Designing a minibinder against the co-chaperone protein HscB homolog of Candidatus Enterovibrio luxaltus

Target sequence: MNYFELFGLLCHFKLDTGSLALKFRELQRRFHPDRFTTASEQDRLLAVQKASFINEAYQTLHDPVRRAEYMLSLNELDLYNEQQTMQESTFLMQQMKLRAELNEIAESNQVGVLLFNFEQKTTAIYNALLLELENELRDAKWATAATLVHKLKFLVKLKQEIERIEDRLLC

Starting binder sequence: MFDEEQVELVVRRYERGGSSELARNVREVLERAEREGDEETLIRLLVFYLIGSDEEVEEFIREVLR

This is the structural model for those sequences.
């Protein structure tokens, strides 16, 4: 049983996240360990395992990059090829420039305004790559889709760094 | 591939992580690879800098400097 089947969804990249959340909550309620407190030790263990599987499936499908990774794994593709990533040197140098810009922003007297604008720019890049990924997955272009997933991982990491800087501002 | 400002940017990340030994070794690897034209090492270090953990970088640096 794959994660899409667990939630009664078609194996498509574009999915209804509202439906996914509702199905997740329903399954979570049914298999919550609290419902098995009087069950055998074996049945309590199975309930914990099922709850864990439901959580993993949700976390995977809820995130577009992890969802795409999962879809590629269902088609028996090896996603992690460092040589393929290394062939995109122009993209890597662009990412280096973004990190340099973020570091300058972090040291600025106007960090809040500059960070907001930077986040808007990087979100636009992320969304453009996601749209391209959706198209390639729809057309079953698995190798191209794998390249896009690798590029998106760089943007995910950059967004995490932005979030760290934002958290420092709120403290 | 890496100019002097870019070397400092990369090294500074590892200084902030509190490991001055790692930062020195990263600088040594960057400078040596640039001097020797070792593009593969430069690209791998760039990938580690962008998305890798400090532990992954430490392991990679240790292998290169062995």

All structures and binding outcomes here are computed predictions, and none comes from an experiment.

1. Problem: The starting binder is the first template. What do Q6Y in its helix 1 and Y49D in its helix 3 do? Solution: Predicted affinity is lower, and both edits are dropped. Neither design settles into a reliable position on the target, so contacts cannot explain the difference.

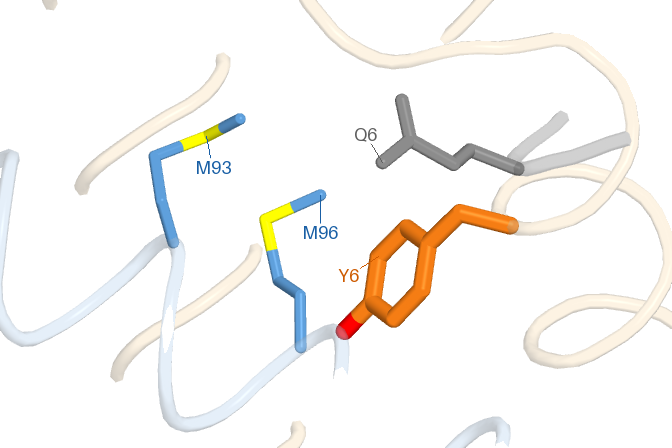
Q6Y near target M93 and M96, with the old side chain gray, the new one orange and target residues blue. The close-ups each come from a single predicted structure, whose polar contacts are dashed; the text goes by what most predictions agree on, which may be fewer bonds.

2. Problem: How does the binder fare with Y49F in helix 3 and I61V in helix 4? Solution: Predicted affinity is higher, and this becomes the template. A defined pose appears, with F49 against target M96 and V61 making no lasting contact. A nonpolar ring plausibly suits methionine, though neither edit is tested alone.

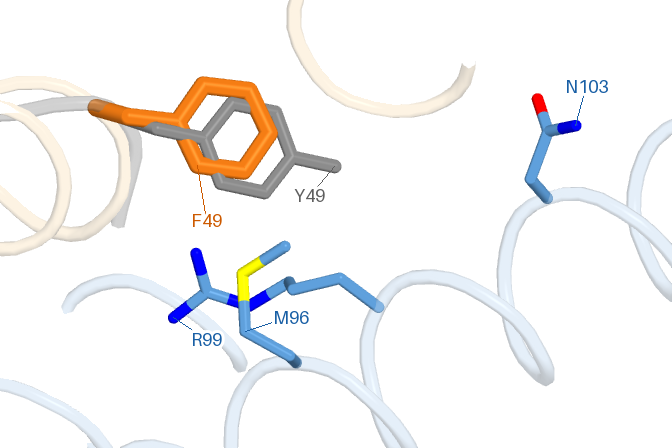
Y49F with target M96, R99 and N103.

3. Problem: What follows from L9I in helix 1 and S19L in a loop? Solution: The pair gives much higher predicted affinity and is carried forward. Binder L9 touched target A100, whereas I9 also reaches M96 and R99 and hydrogen-bonds through its backbone to N103. Binder R12 gains packing on target N103 and salt bridges to E104 and E107, while binder R16 loses its bridge to E107. Position 19 has no steady contact either way. Helix 1 may sit better, but the credit cannot be divided.

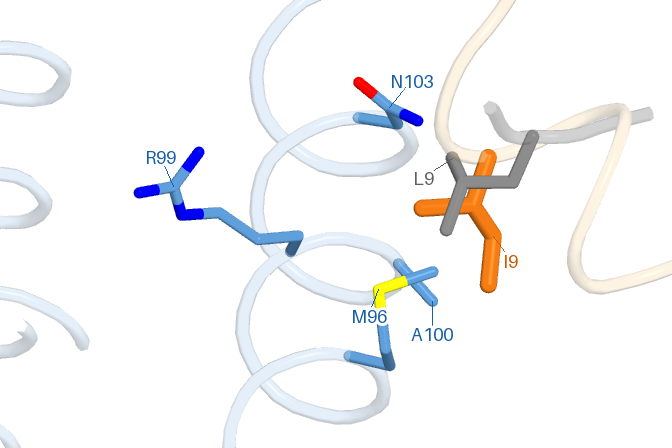
L9I with target M96, R99, A100 and N103.

4. Problem: What happens with F49L and I51G, both in helix 3? Solution: Predicted affinity is far lower, so the template stays. Binder F49 lay against target M96 and R99, and binder I51 against target F154. With the smaller side chains no dependable pose remains, perhaps because too little nonpolar surface is covered.

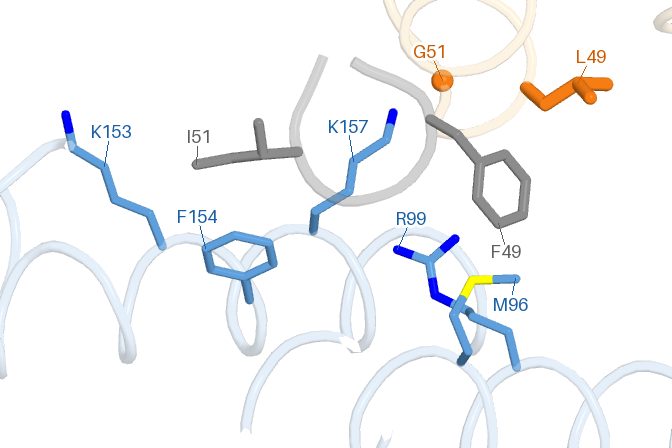
F49L and I51G, laid onto the template's pose, with target M96, R99 and F154.

5. Problem: How do R12Y and R13K in helix 1 compare with the template? Solution: They are rejected, with much lower predicted affinity. Binder Y12 still touches target N103 and hydrogen-bonds to E107, but a neutral ring cannot replace the salt bridges to E104 and E107. Binder K13 keeps the bridge to target E161 without arginine's packing there. Binder I9 and R16 also lose their hydrogen bonds to target N103.

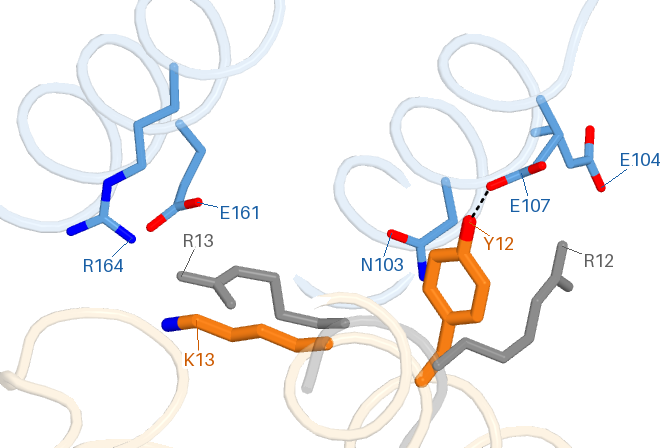
R12Y and R13K with target N103, E104, E107 and E161.

6. Problem: What does I51G do alone? Solution: Predicted affinity is again far lower, and the edit is discarded. Glycine removes the side chain that met target F154 and may loosen helix 3, and the pose becomes uncertain. This edit is enough to account for round 4, leaving the effect of F49L unknown.

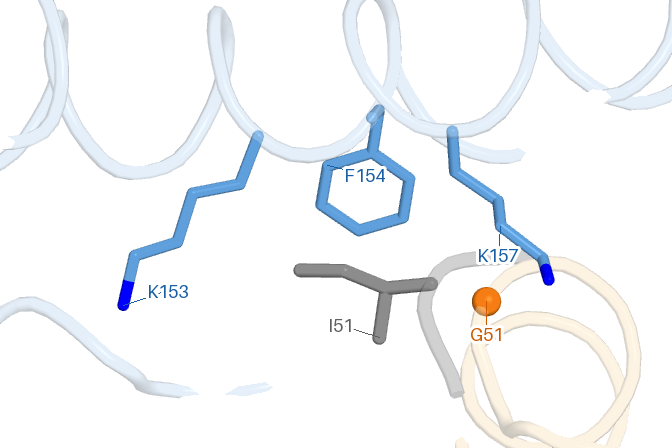
I51G, laid onto the template's pose, with target K153, F154 and K157.

7. Problem: And R13K alone? Solution: The template stands, as predicted affinity is much lower. Binder R13 both packed and formed a salt bridge with target E161, despite the like charge of nearby R164, while K13 holds no steady contact. Binder I9 and R12 lose contacts with target N103, though others appear at M96 and E107. Charge alone seems insufficient, and arginine's reach and broad, flat tip may matter.

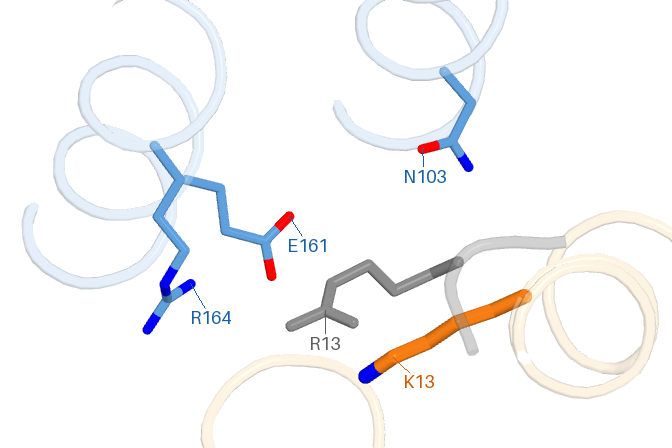
R13K with target N103, E161 and R164.

8. Problem: What is the effect of R16I in helix 1? Solution: Predicted affinity is about unchanged, and the edit is not kept. Binder R16 hydrogen-bonded to target N103 and touched A106, close to positive R168. I16 instead rests on N103, A106 and E107, and binder F49 gains a backbone hydrogen bond to target R99. Added packing and less repulsion may offset the lost bond.

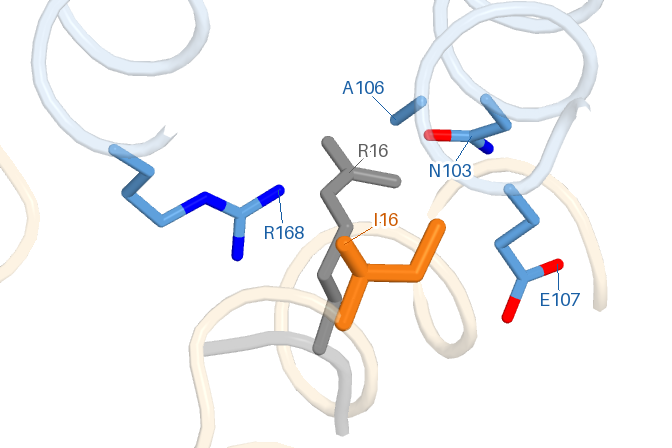
R16I with target N103, A106, E107 and R168.

9. Problem: What comes of Q6T in helix 1 with L50I in helix 3? Solution: Far lower predicted affinity rules the pair out, and no clear pose survives. Binder Q6 only grazed target M93 and M96, but L50 nestled among Q95, M96, R99 and F154, its backbone hydrogen-bonded to R99. Isoleucine branches nearer the backbone and may fit poorly there, although Q6T could contribute.

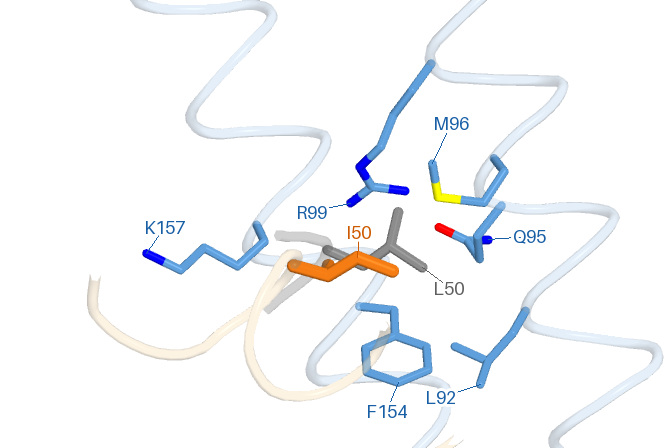
L50I with target L92, Q95, M96, R99 and F154.

10. Problem: How does L50Y fare with G52Y in the following loop? Solution: Predicted affinity is much lower, and neither edit is retained. The model can no longer place the binder with confidence. Tyrosine may crowd the leucine's site, or disturb the turn where the backbone of binder G52 hydrogen-bonded to target K157.

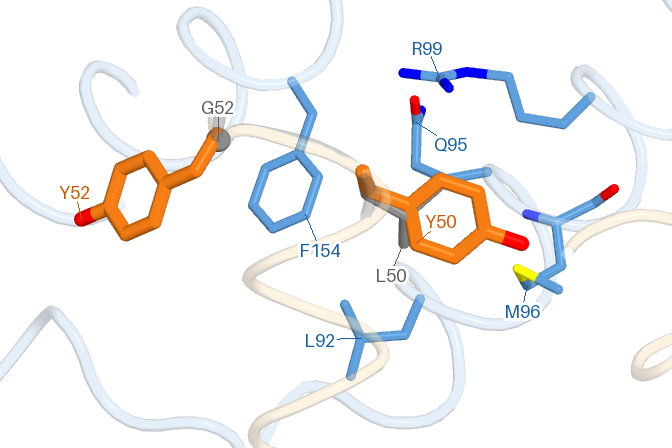
L50Y and G52Y, laid onto the template's pose, with target M96, R99 and F154.

11. Problem: What if I9Y accompanies R13K? Solution: The variant is set aside with far lower predicted affinity. Binder Y9 covers target M96, R99, A100 and N103 and hydrogen-bonds to the backbone of R99. However, binder K13 only brushes target E161, and binder R12 loses its packing and salt bridges, despite some gains elsewhere. Since R13K is costly alone, the tyrosine's share is unclear.

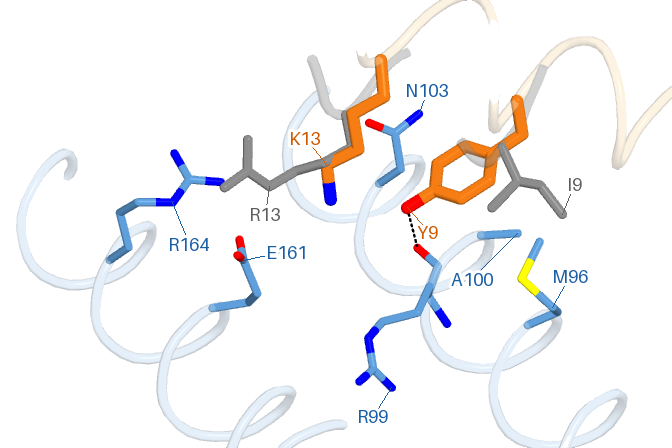
I9Y and R13K with target M96, R99, A100, N103 and E161.

12. Problem: What do R16S in helix 1 and E63R in helix 4 yield? Solution: Predicted affinity is lower, leaving the template in place. Binder S16 trades contacts with target N103 and A106 for a backbone hydrogen bond to R168. Binder R13 gains packing on target R164, but binder R12 loses it on N103. Serine may be too small to pack as arginine or isoleucine does, though E63R could matter even without a steady contact.

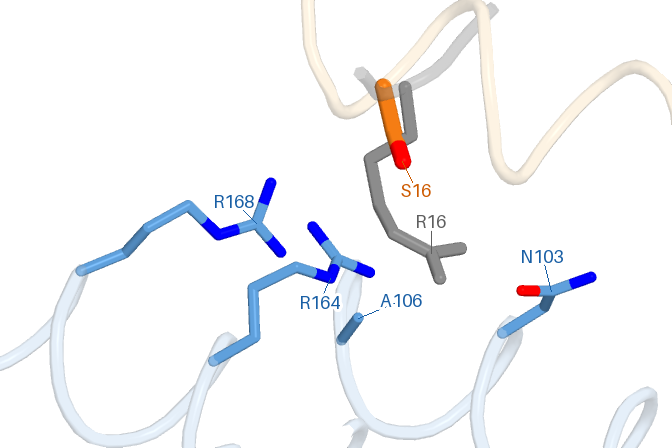
R16S with target N103, A106, R164 and R168.

13. Problem: What does L42A in helix 3 change? Solution: Predicted affinity is higher, making this the new template. Neither leucine nor alanine here contacts the target steadily, but binder L50 now also reaches target L92. The effect is presumably indirect, perhaps a small shift in how helix 3 sits.

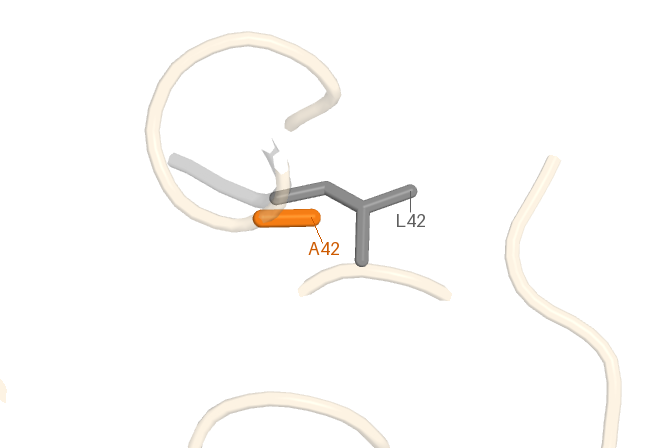
L42A, with no target residue close enough to be drawn.

14. Problem: How do I9A in helix 1 and F49Y in helix 3 turn out? Solution: With predicted affinity much lower, both are dropped. Binder A9 keeps the backbone hydrogen bond to target N103 but no longer packs on M96, R99 or A100, and binder R12 loses its contacts with target N103 and E104. Binder Y49 preserves the ring's packing and adds a backbone hydrogen bond to target R99, so alanine is the likelier cause.

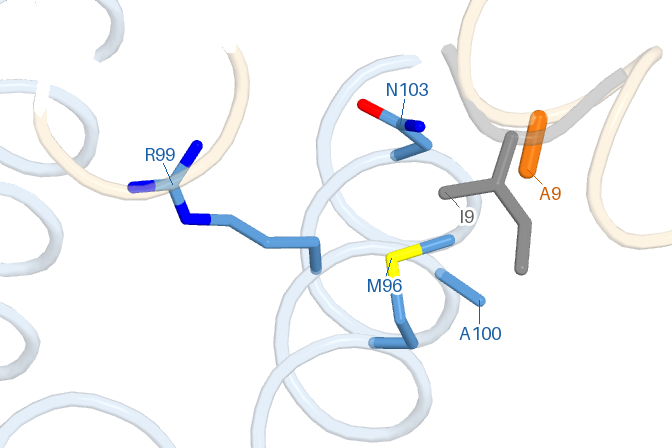
I9A with target M96, R99, A100 and N103.

15. Problem: What results from R12N in helix 1 and L50D in helix 3? Solution: Predicted affinity is far lower, and the template is unchanged. No trustworthy pose is found. Asparagine lacks the charge that paired with target E104 and E107, while aspartate brings a charge to the largely nonpolar site around target L92, M96 and F154. Either could be responsible.

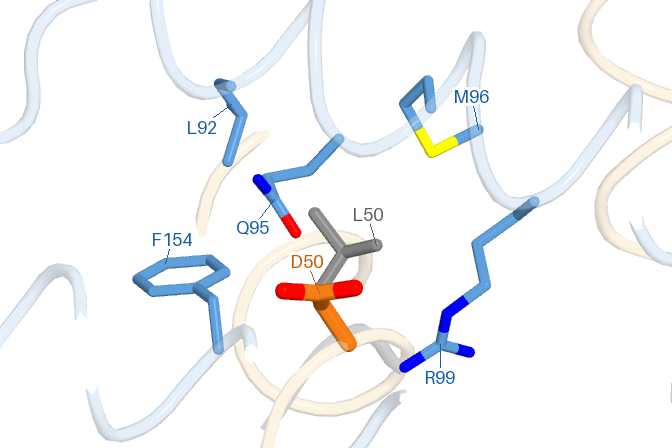
L50D, laid onto the template's pose, with target L92, M96, R99 and F154.

16. Problem: What about I9K and R13M in helix 1? Solution: This pair has much lower predicted affinity and is not adopted. The binding position becomes uncertain. Lysine would put a positive charge beside target R99 where isoleucine packed, and methionine cannot form the salt bridge to target E161, so both may hurt.

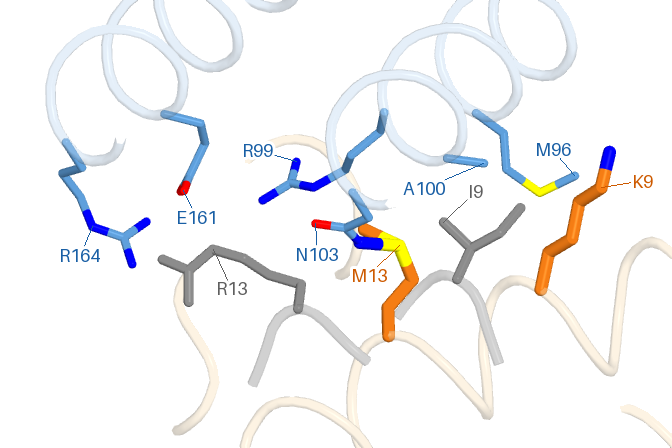
I9K and R13M with target M96, R99, A100 and E161.

17. Problem: What does D54R in helix 4 do? Solution: Predicted affinity is far lower, and the edit is rejected. Binder D54 formed a salt bridge with target R164. Reversing the charge probably turns attraction into repulsion, and the binder is left without a settled pose.

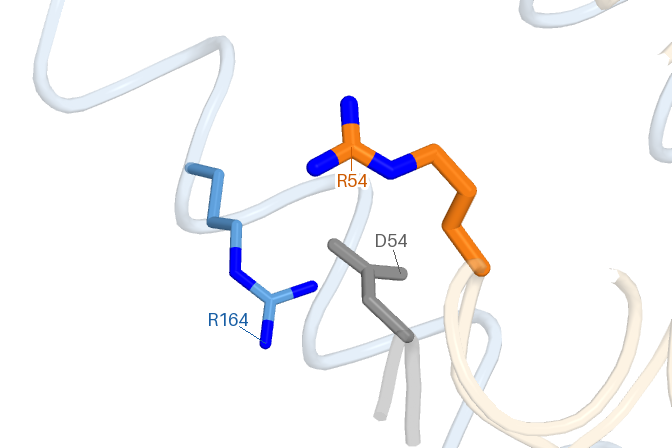
D54R with target R164.

The best design comes from round 13 and carries L9I, S19L, L42A, Y49F and I61V. It has a confidently modelled interface and far higher predicted affinity than the start.

Final binder sequence: MFDEEQVEIVVRRYERGGLSELARNVREVLERAEREGDEETAIRLLVFFLIGSDEEVEEFVREVLR

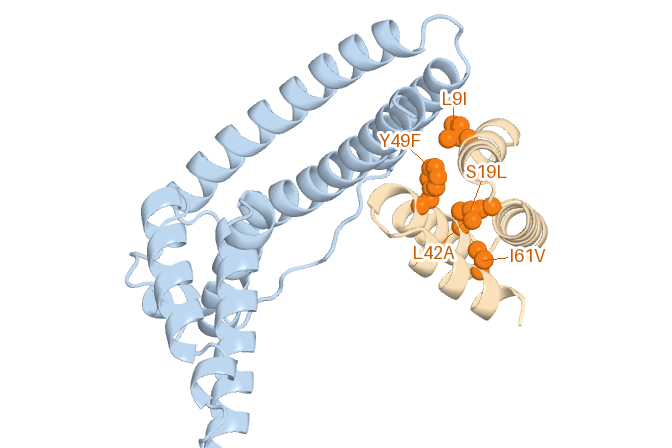
The final complex, with the target pale blue, the binder pale orange and side chains that differ from the start as orange spheres.

The predictions favor a binder that covers the target's helical patch around L92, M96, R99, A100 and F154 with nonpolar side chains: isoleucine at binder positions 9 and 51, an aromatic ring at 49 and leucine at 50. Glycine at binder 52 lets the loop approach target K157, and alanine is preferred to leucine at 42, away from the interface.

Around that patch they favor matched charges, with binder R12 facing target E104 and E107, binder R13 facing target E161, and binder D54 facing target R164. Binder position 16 accepts arginine or isoleucine.

The clearest things to avoid are glycine at binder 51, lysine at 13 and arginine at 54, each costly alone. Shrinking or charging position 9, removing the charge at 12, and replacing L50 or G52 also look unfavorable, though that evidence comes only from paired edits.